The site on this HEPN domain-containing protein from Rhodobacterales posed a problem of mixed chemistry. A helical stretch displayed acidic side chains among nonpolar ones, while the neighbouring loops offered largely hydrophobic surface and exposed backbone. A binder had to accommodate charge, cover nonpolar patches and satisfy hydrogen-bonding groups all at once.

Target sequence: MFDIPMGSTALHHFVARHSKALQNAALLLGGLPWFRRVQATIERLQYGASIGCVRSSDFQALHELLTLHHVHDAQRPEAAYFARLDPAAPYVEDICLLADELQEAINATEFSIRNSGTGRRGEAKDG

Starting nanobody (VHH): EVQLVESGGGVVQPGGSLRLSCVASRILVSKVSMAWYRQTPGNQRDWLATILRHGVTVYADSVKGRFTVSRDNAKNTVYLQMNSLRPEDTALYYCRDMRYDYWGQGTLVTVSS

Modelled complex:
Amino acid sequence: MFDIPMGSTALHHFVARHSKALQNAALLLGGLPWFRRVQATIERLQYGASIGCVRSSDFQALHELLTLHHVHDAQRPEAAYFARLDPAAPYVEDICLLADELQEAINATEFSIRNSGTGRRGEAKDG
Amino acid sequence: EVQLVESGGGVVQPGGSLRLSCVASRILVSKVSMAWYRQTPGNQRDWLATILRHGVTVYADSVKGRFTVSRDNAKNTVYLQMNSLRPEDTALYYCRDMRYDYWGQGTLVTVSS
Repeated sequence: MFDIPMGSTALHHFVARHSKALQNAALLLGGLPWFRRVQATIERLQYGASIGCVRSSDFQALHELLTLHHVHDAQRPEAAYFARLDPAAPYVEDICLLADELQEAINATEFSIRNSGTGRRGEAKDG
Repeated sequence: EVQLVESGGGVVQPGGSLRLSCVASRILVSKVSMAWYRQTPGNQRDWLATILRHGVTVYADSVKGRFTVSRDNAKNTVYLQMNSLRPEDTALYYCRDMRYDYWGQGTLVTVSS
């Protein structure tokens, strides 16, 4: 489920547009553990009431996954999944473009939070 | 439309080095993944190396440790540094833009005594 919640941010719109693509990329780049982690991250954003979801380490970690940040680190599982990829395949560039759109959405959300001053997510916290 | 122009090919002895350049126009090399290929007559183009848009590099086993792909965003140029060249590296070398699938015209590398 990826309905856009009330008071949504650029990250909410990004996730709504790309939920399936994010999950498919996560499965390809990190297997079932990353697939499940991305599903949980999407759910927290869509049904969470806190600004913290927007700036959480989960979206930074997702960006690192999509930009292939850890594929040369033999201590990380990403290296093994990357070794099986065809680096010339069209889906690799699609994943890279998805990473750019995520960064744009993160940046736009951070700008919106910085300029709002009221923190809509903070108000929901006490509910 | 995108243009890619390779240069730097030539004749070199075995064990020698060359650096190929791929100058791009109408795209920014910082915003796309770029790859190098080579082709001998009668054969398919073989993938050699890719520099992904976020900086990760990947190499074919046949060139790993000998070839290095890099880019200079200020010059809008991608490079292929080729060291320890062998006669089997003789080929026409192409760069490829991975987002819009444009190819250059190629630059010839000949490795022979």

Residues are numbered sequentially along each chain, not by an antibody scheme. All structures and binding effects here are model predictions, and experiments might show something different.

In the starting complex, the binder's Ser33, Arg53 and His54 made polar contacts with the target's Glu93 and Asp100, and its Arg99 lay along target Glu93 and Leu97. Binder Trp47, Leu52, Val56, Val58 and Met98 covered nonpolar surface that included target Leu68, Phe82, Pro87 and Ala88. This design was the first incumbent, the running best on which each trial was built.

Trial 1 combined S33Y, L52F and R99G. Next to the incumbent, this variant was predicted to bind far worse, and it could not be placed reliably on the target. Binder Ser33 had hydrogen-bonded to target Glu93, Leu52 had rested against target Leu68 and Cys96, and Arg99 had flanked the helix. The rings may have crowded the interface while glycine left a gap, but the effects could not be separated.

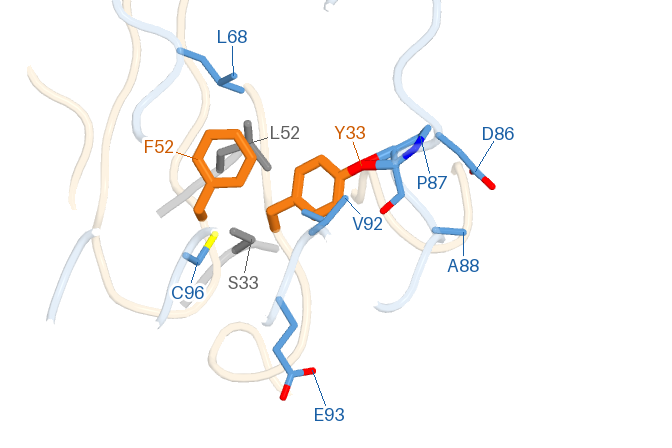
L52F and S33Y near target Leu68, Pro87, Glu93 and Cys96, with old side chains gray, new ones orange and target residues blue. Throughout, dashed lines are the polar contacts of just the one model drawn; the text follows the consensus of the predictions, so the two can differ.

Trial 2 made R99V alone, in CDR3. Predicted binding strength shrank sharply, again with no dependable model of the complex. Valine probably lacked the reach to lie along target Glu93 and Leu97, and it offered no positive charge to this acidic helix.

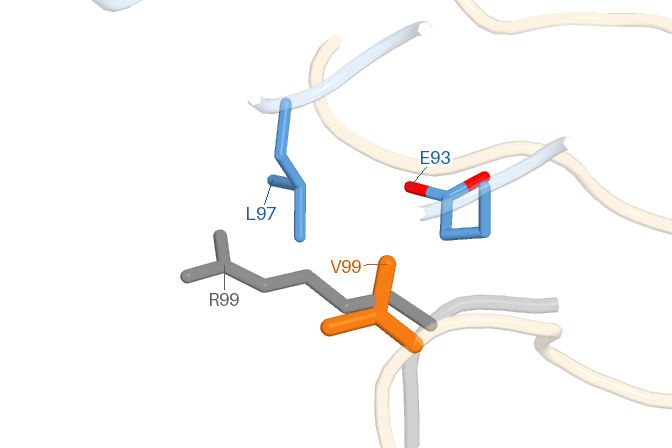
R99V beside target Glu93 and Leu97.

Trial 3 introduced V58F in CDR2, an affinity-enhancing change in the prediction. The binder's valine had touched target Phe82 and Pro87; phenylalanine kept both and also reached Leu68. Its broad ring plausibly bridged these hydrophobic loop residues more fully. This variant became the incumbent.

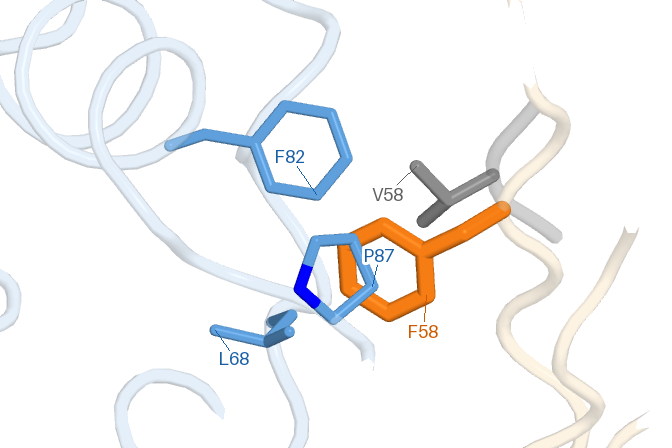
V58F among target Leu68, Phe82 and Pro87.

Trial 4 tested L28T in CDR1. Compared with the incumbent, the variant was expected to bind about equally well. Neither leucine nor threonine made lasting contact with the target, which fitted a position outside the interface. The mutation was not kept.

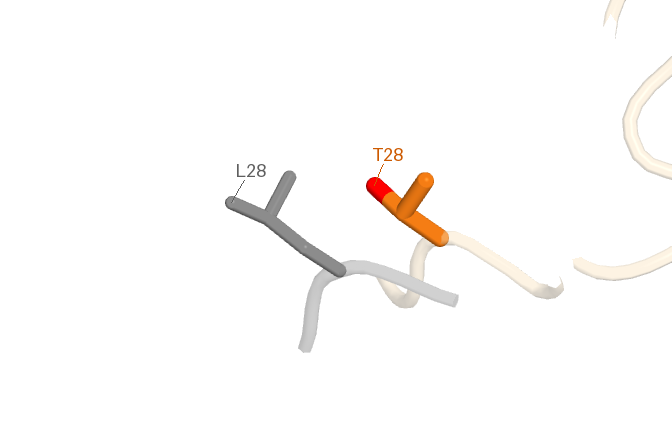
L28T, with no target residue near enough to be drawn.

Trial 5 brought L28T back together with M34T and T57L, and predicted binding strength grew. Binder positions 28 and 34 stayed clear of the target. Thr57, whose initial backbone bond to target His72 was no longer steady, gave way to a leucine that only grazed target Phe82. So little contact did not explain the gain, and no single mutation could be credited. All three were carried into the new incumbent.

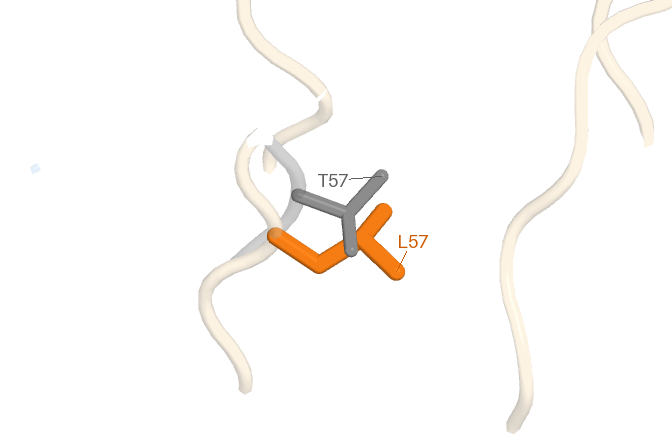
T57L, with no target residue close enough to appear.

Trial 6 made F58I, which was modelled as a strongly affinity-reducing change. The binder's ring had by then been spanning target Phe82, Leu85 and Pro87, whereas isoleucine reached only Phe82. Binder Thr50 also lost its hydrogen bond to the backbone of target Pro87, and although Leu57 gained a backbone bond to target His72, this did not compensate. Hydrophobicity alone was apparently insufficient at position 58.

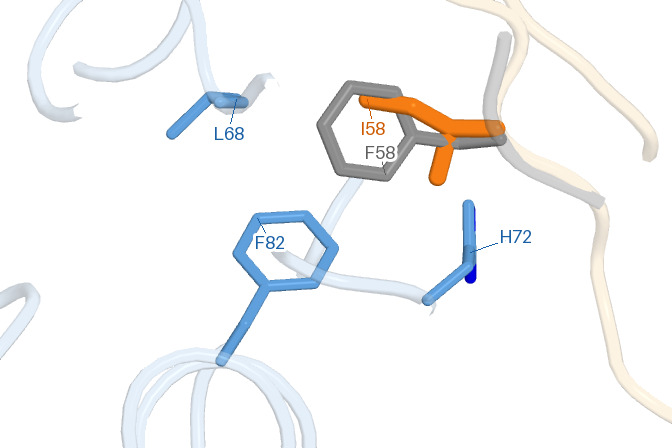
F58I near target Leu68, His72 and Phe82, with the old binder laid onto the new pose.

Trial 7 combined K31I, V32T and F58Y. Relative to the incumbent, the variant was predicted to bind much worse, and its position on the target was uncertain. Binder Lys31 and Val32 had only brushed target Glu93. Tyrosine may have pushed a hydroxyl into the nonpolar patch that Phe58 occupied, but the CDR1 mutations, including the loss of a positive charge, could also have been responsible.

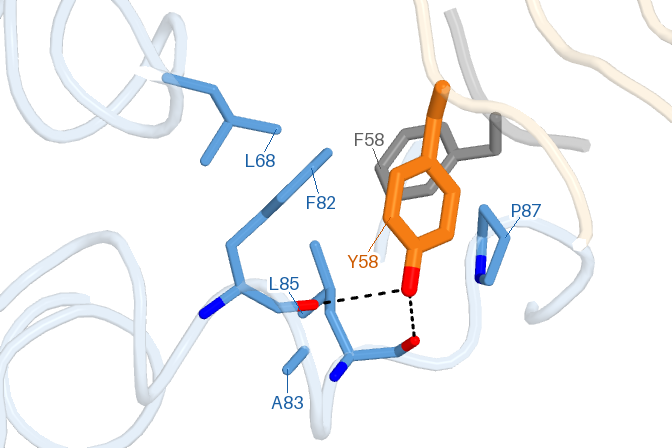
F58Y among target Leu68, Phe82, Leu85 and Pro87.

Trial 8 introduced T50M in CDR2, and computed binding strength shrank. The binder's threonine had hydrogen-bonded to the backbone of target Pro87, while methionine merely leaned against that residue. The bond from binder Arg96 to the backbone of target Ala88 disappeared too. This loop seemed to need a polar partner more than added nonpolar bulk.

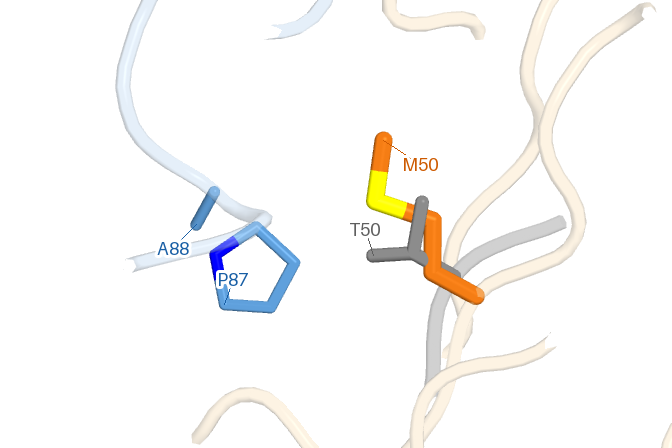
T50M next to target Pro87 and Ala88.

Trial 9 made R53D, R96K and R99H, together a severely affinity-reducing change in the prediction, with no trustworthy complex. Binder Arg53 had formed salt bridges with target Glu93 and Asp100, Arg96 had bonded to the backbone of target Ala88, and Arg99 had lain against the helix. An aspartate facing those carboxylates would probably be repelled, though the trial did not isolate it.

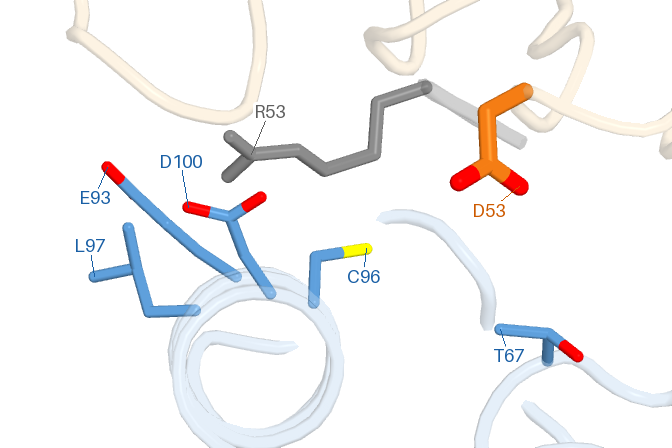
R53D facing target Glu93, Cys96, Leu97 and Asp100.

Trial 10 tested K31R in CDR1. Set against the incumbent, it was predicted to bind about as well. The binder's lysine and its replacement both just skimmed target Glu93, so the swap preserved the charge and added little. The incumbent kept Lys31.

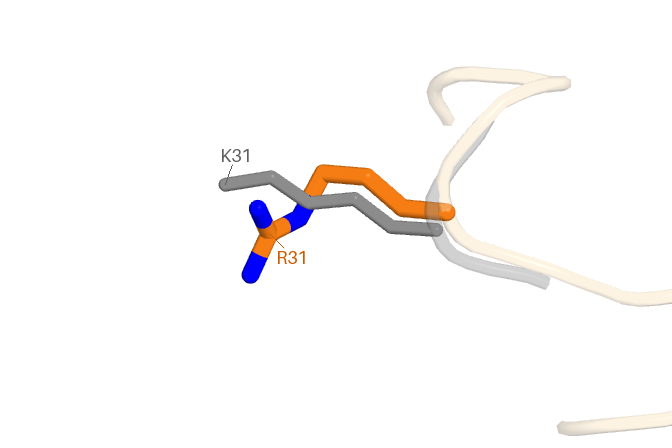
K31R, with no target residue within drawing range.

Trial 11 made V56T in CDR2, and modelled binding strength grew. The binder's valine had pressed against target Leu68 and Phe82; threonine, similar in shape but polar, sat lightly beside target Thr67, Leu68, Val71 and His72. Around it, binder Leu52 gained contact with target Leu68, Leu57 formed a backbone hydrogen bond to target His72, and Phe58 shifted from target Phe82 and Leu85 toward Val71. The benefit probably came from this resettling of CDR2. The variant became the incumbent.

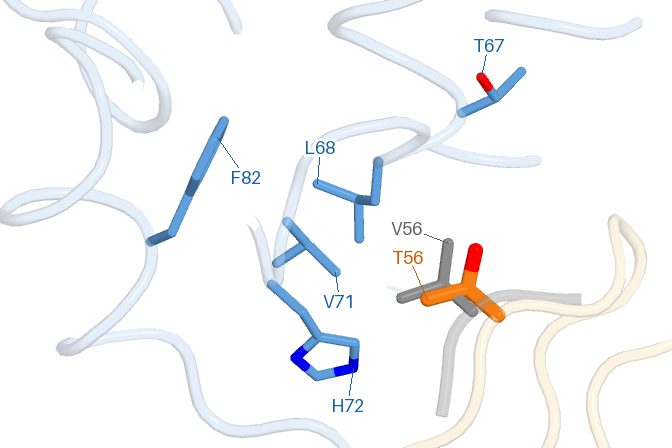
V56T near target Thr67, Leu68, Val71, His72 and Phe82.

Trial 12 combined T56I, F58L and M98T. The set was predicted to reduce affinity greatly and yielded no credible binding geometry. It made binder position 56 nonpolar again, removed the ring lying against target Leu68, Val71, His72 and Pro87, and shortened the methionine that reached target Ala88 and Glu93. Any of these could have contributed.

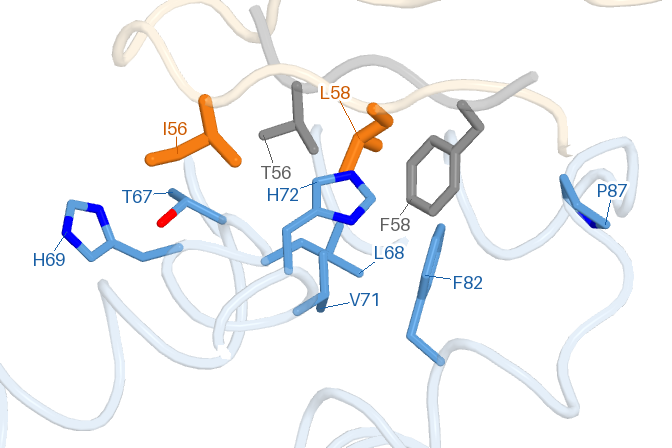
F58L and T56I near target Leu68, Val71, His72, Phe82 and Pro87.

Trial 13 introduced L57P. Beside the incumbent, this variant was expected to bind far worse, and no reliable complex emerged. Binder Leu57 had engaged target His72 through its backbone. Proline lacks an amide hydrogen and restricts backbone geometry, so it may have broken that bond or distorted CDR2.

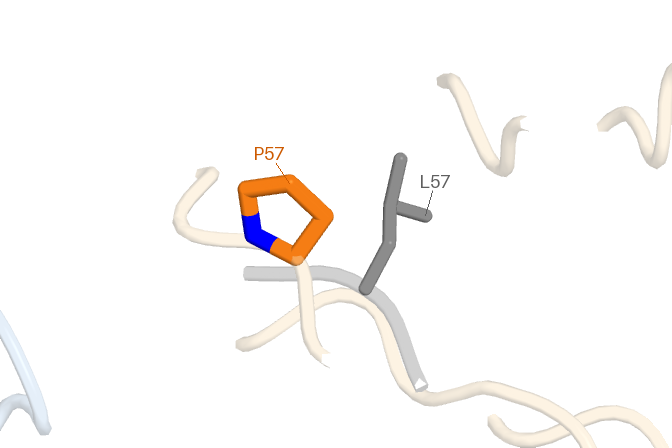
L57P, with no target residue near enough to be shown.

Trial 14 made F58L alone, and predicted binding strength fell steeply. The binder's leucine kept target Leu68 and picked up Phe82 but let go of Val71, His72 and Pro87. Binder Tyr59 and Lys64 gained contacts with target His72, while Trp47 lost target Ala88 and Thr50 lost its bond to target Pro87. As with isoleucine, the ring's removal seemed to loosen the hold on the proline loop.

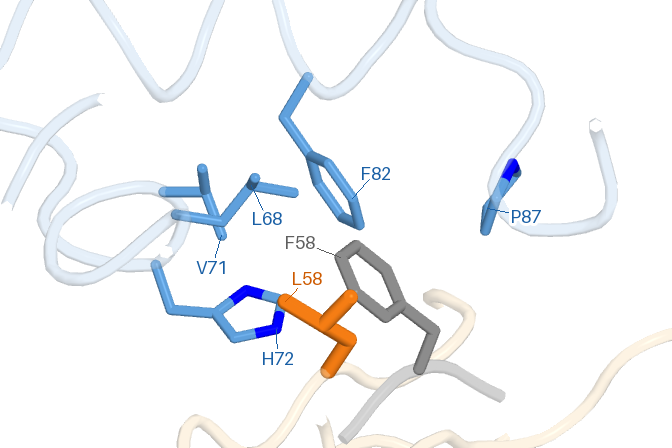
F58L among target Leu68, Val71, His72, Phe82 and Pro87.

Trial 15 tested R99E, computed to be a strongly affinity-reducing change. The binder's glutamate still touched target Glu93, now setting like charges close together, and no longer reached target Leu97. Binder Ser33 lost its backbone bond to Glu93, and Thr50 its bond to target Pro87. Repulsion was a likely factor, but the earlier result with neutral valine suggested that arginine's length or positive charge mattered in itself.

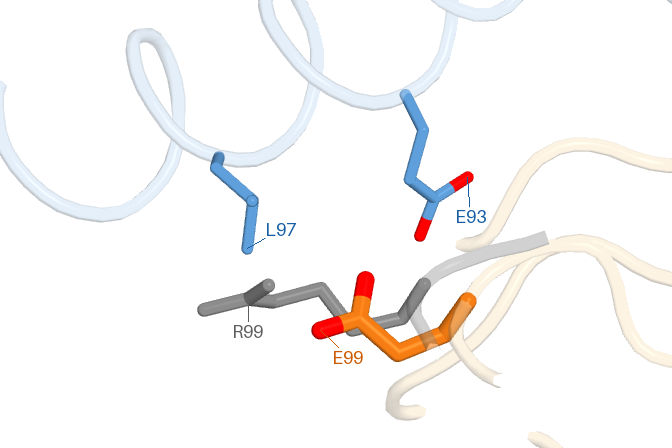
R99E beside target Glu93 and Leu97.

Trial 16 combined L57I, F58V and M98T. Next to the incumbent, the variant was predicted to bind far more weakly. Binder Ile57 only grazed target His72, without the backbone bond, and Thr98 kept target Ala88 but lost Glu93. Val58 still touched target Leu68, Val71 and Pro87 and added Phe82, yet binder Thr50's bond to Pro87 vanished, as did Ser33's backbone bond to Glu93. This resembled the other aliphatic replacements of Phe58, although the blame could not be apportioned.

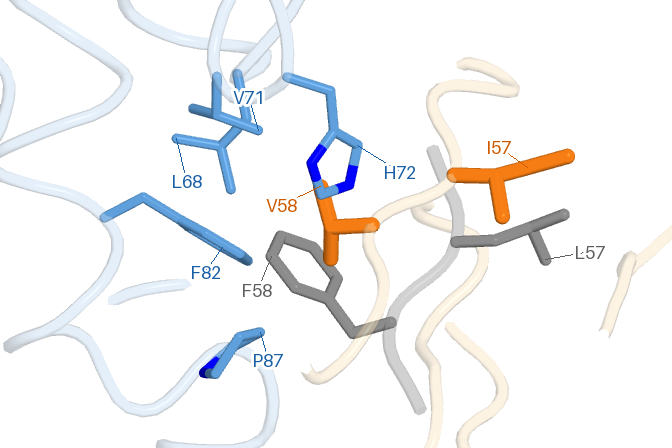
F58V and L57I near target Leu68, Val71, His72, Phe82 and Pro87.

Trial 17 made K31R, T56V and M98R. Predicted binding strength dropped heavily, leaving the binder's placement unresolved. Binder Lys31 had no lasting target contact, and K31R had been neutral earlier, so the other mutations were likelier causes. T56V reversed an earlier gain, and M98R put a bulky charge where methionine had lain against target Ala88 and Glu93.

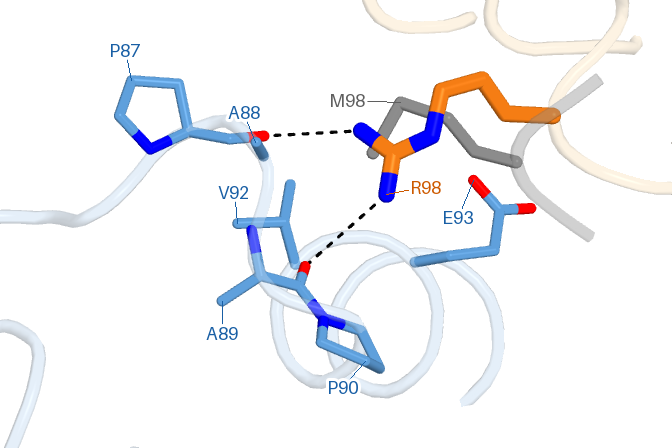
M98R near target Pro87, Ala88, Val92 and Glu93.

The best design overall came from trial 11 and carried L28T, M34T, V56T, T57L and V58F. It was predicted to bind far better than the starting nanobody, with a confidently modelled interface.

Final sequence: EVQLVESGGGVVQPGGSLRLSCVASRITVSKVSTAWYRQTPGNQRDWLATILRHGTLFYADSVKGRFTVSRDNAKNTVYLQMNSLRPEDTALYYCRDMRYDYWGQGTLVTVSS

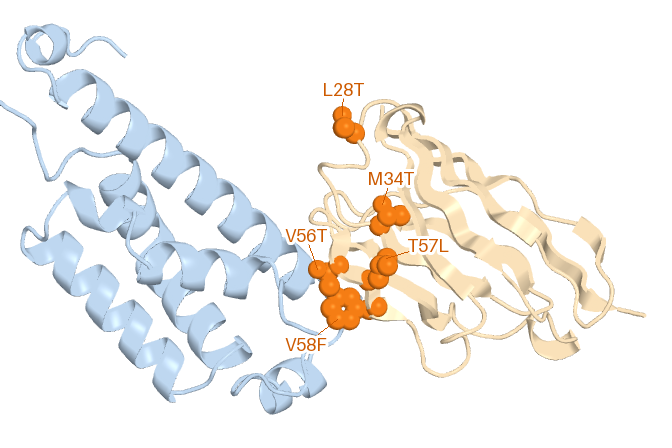
The final complex, with the target pale blue, the binder pale orange and the side chains that differ from the start as orange spheres.

Along the target's acidic helix, the predictions favored long, positive side chains and hydrogen-bond donors. Binder Arg53 paired with target Glu93 and Asp100, supported by Ser33 and His54, while Arg99 lay along target Glu93 and Leu97. On the target's Pro87 and Ala88, they favored backbone hydrogen bonds from binder Thr50 and Arg96, with Trp47 and Met98 supplying nonpolar cover. Binder Leu52 bridged target Leu68, Val92 and Cys96. Of these binder positions, only 50 and 99 were tested singly.

At the target's Leu68, Val71 and His72, the predictions favored phenylalanine at binder position 58, reaching across to target Pro87, with a small polar threonine at 56 and a backbone free to hydrogen-bond at 57. They disfavored aliphatic replacements for that ring, proline at 57, methionine at 50, and a short or acidic side chain at 99. The single swaps at binder positions 28 and 31 made little predicted difference.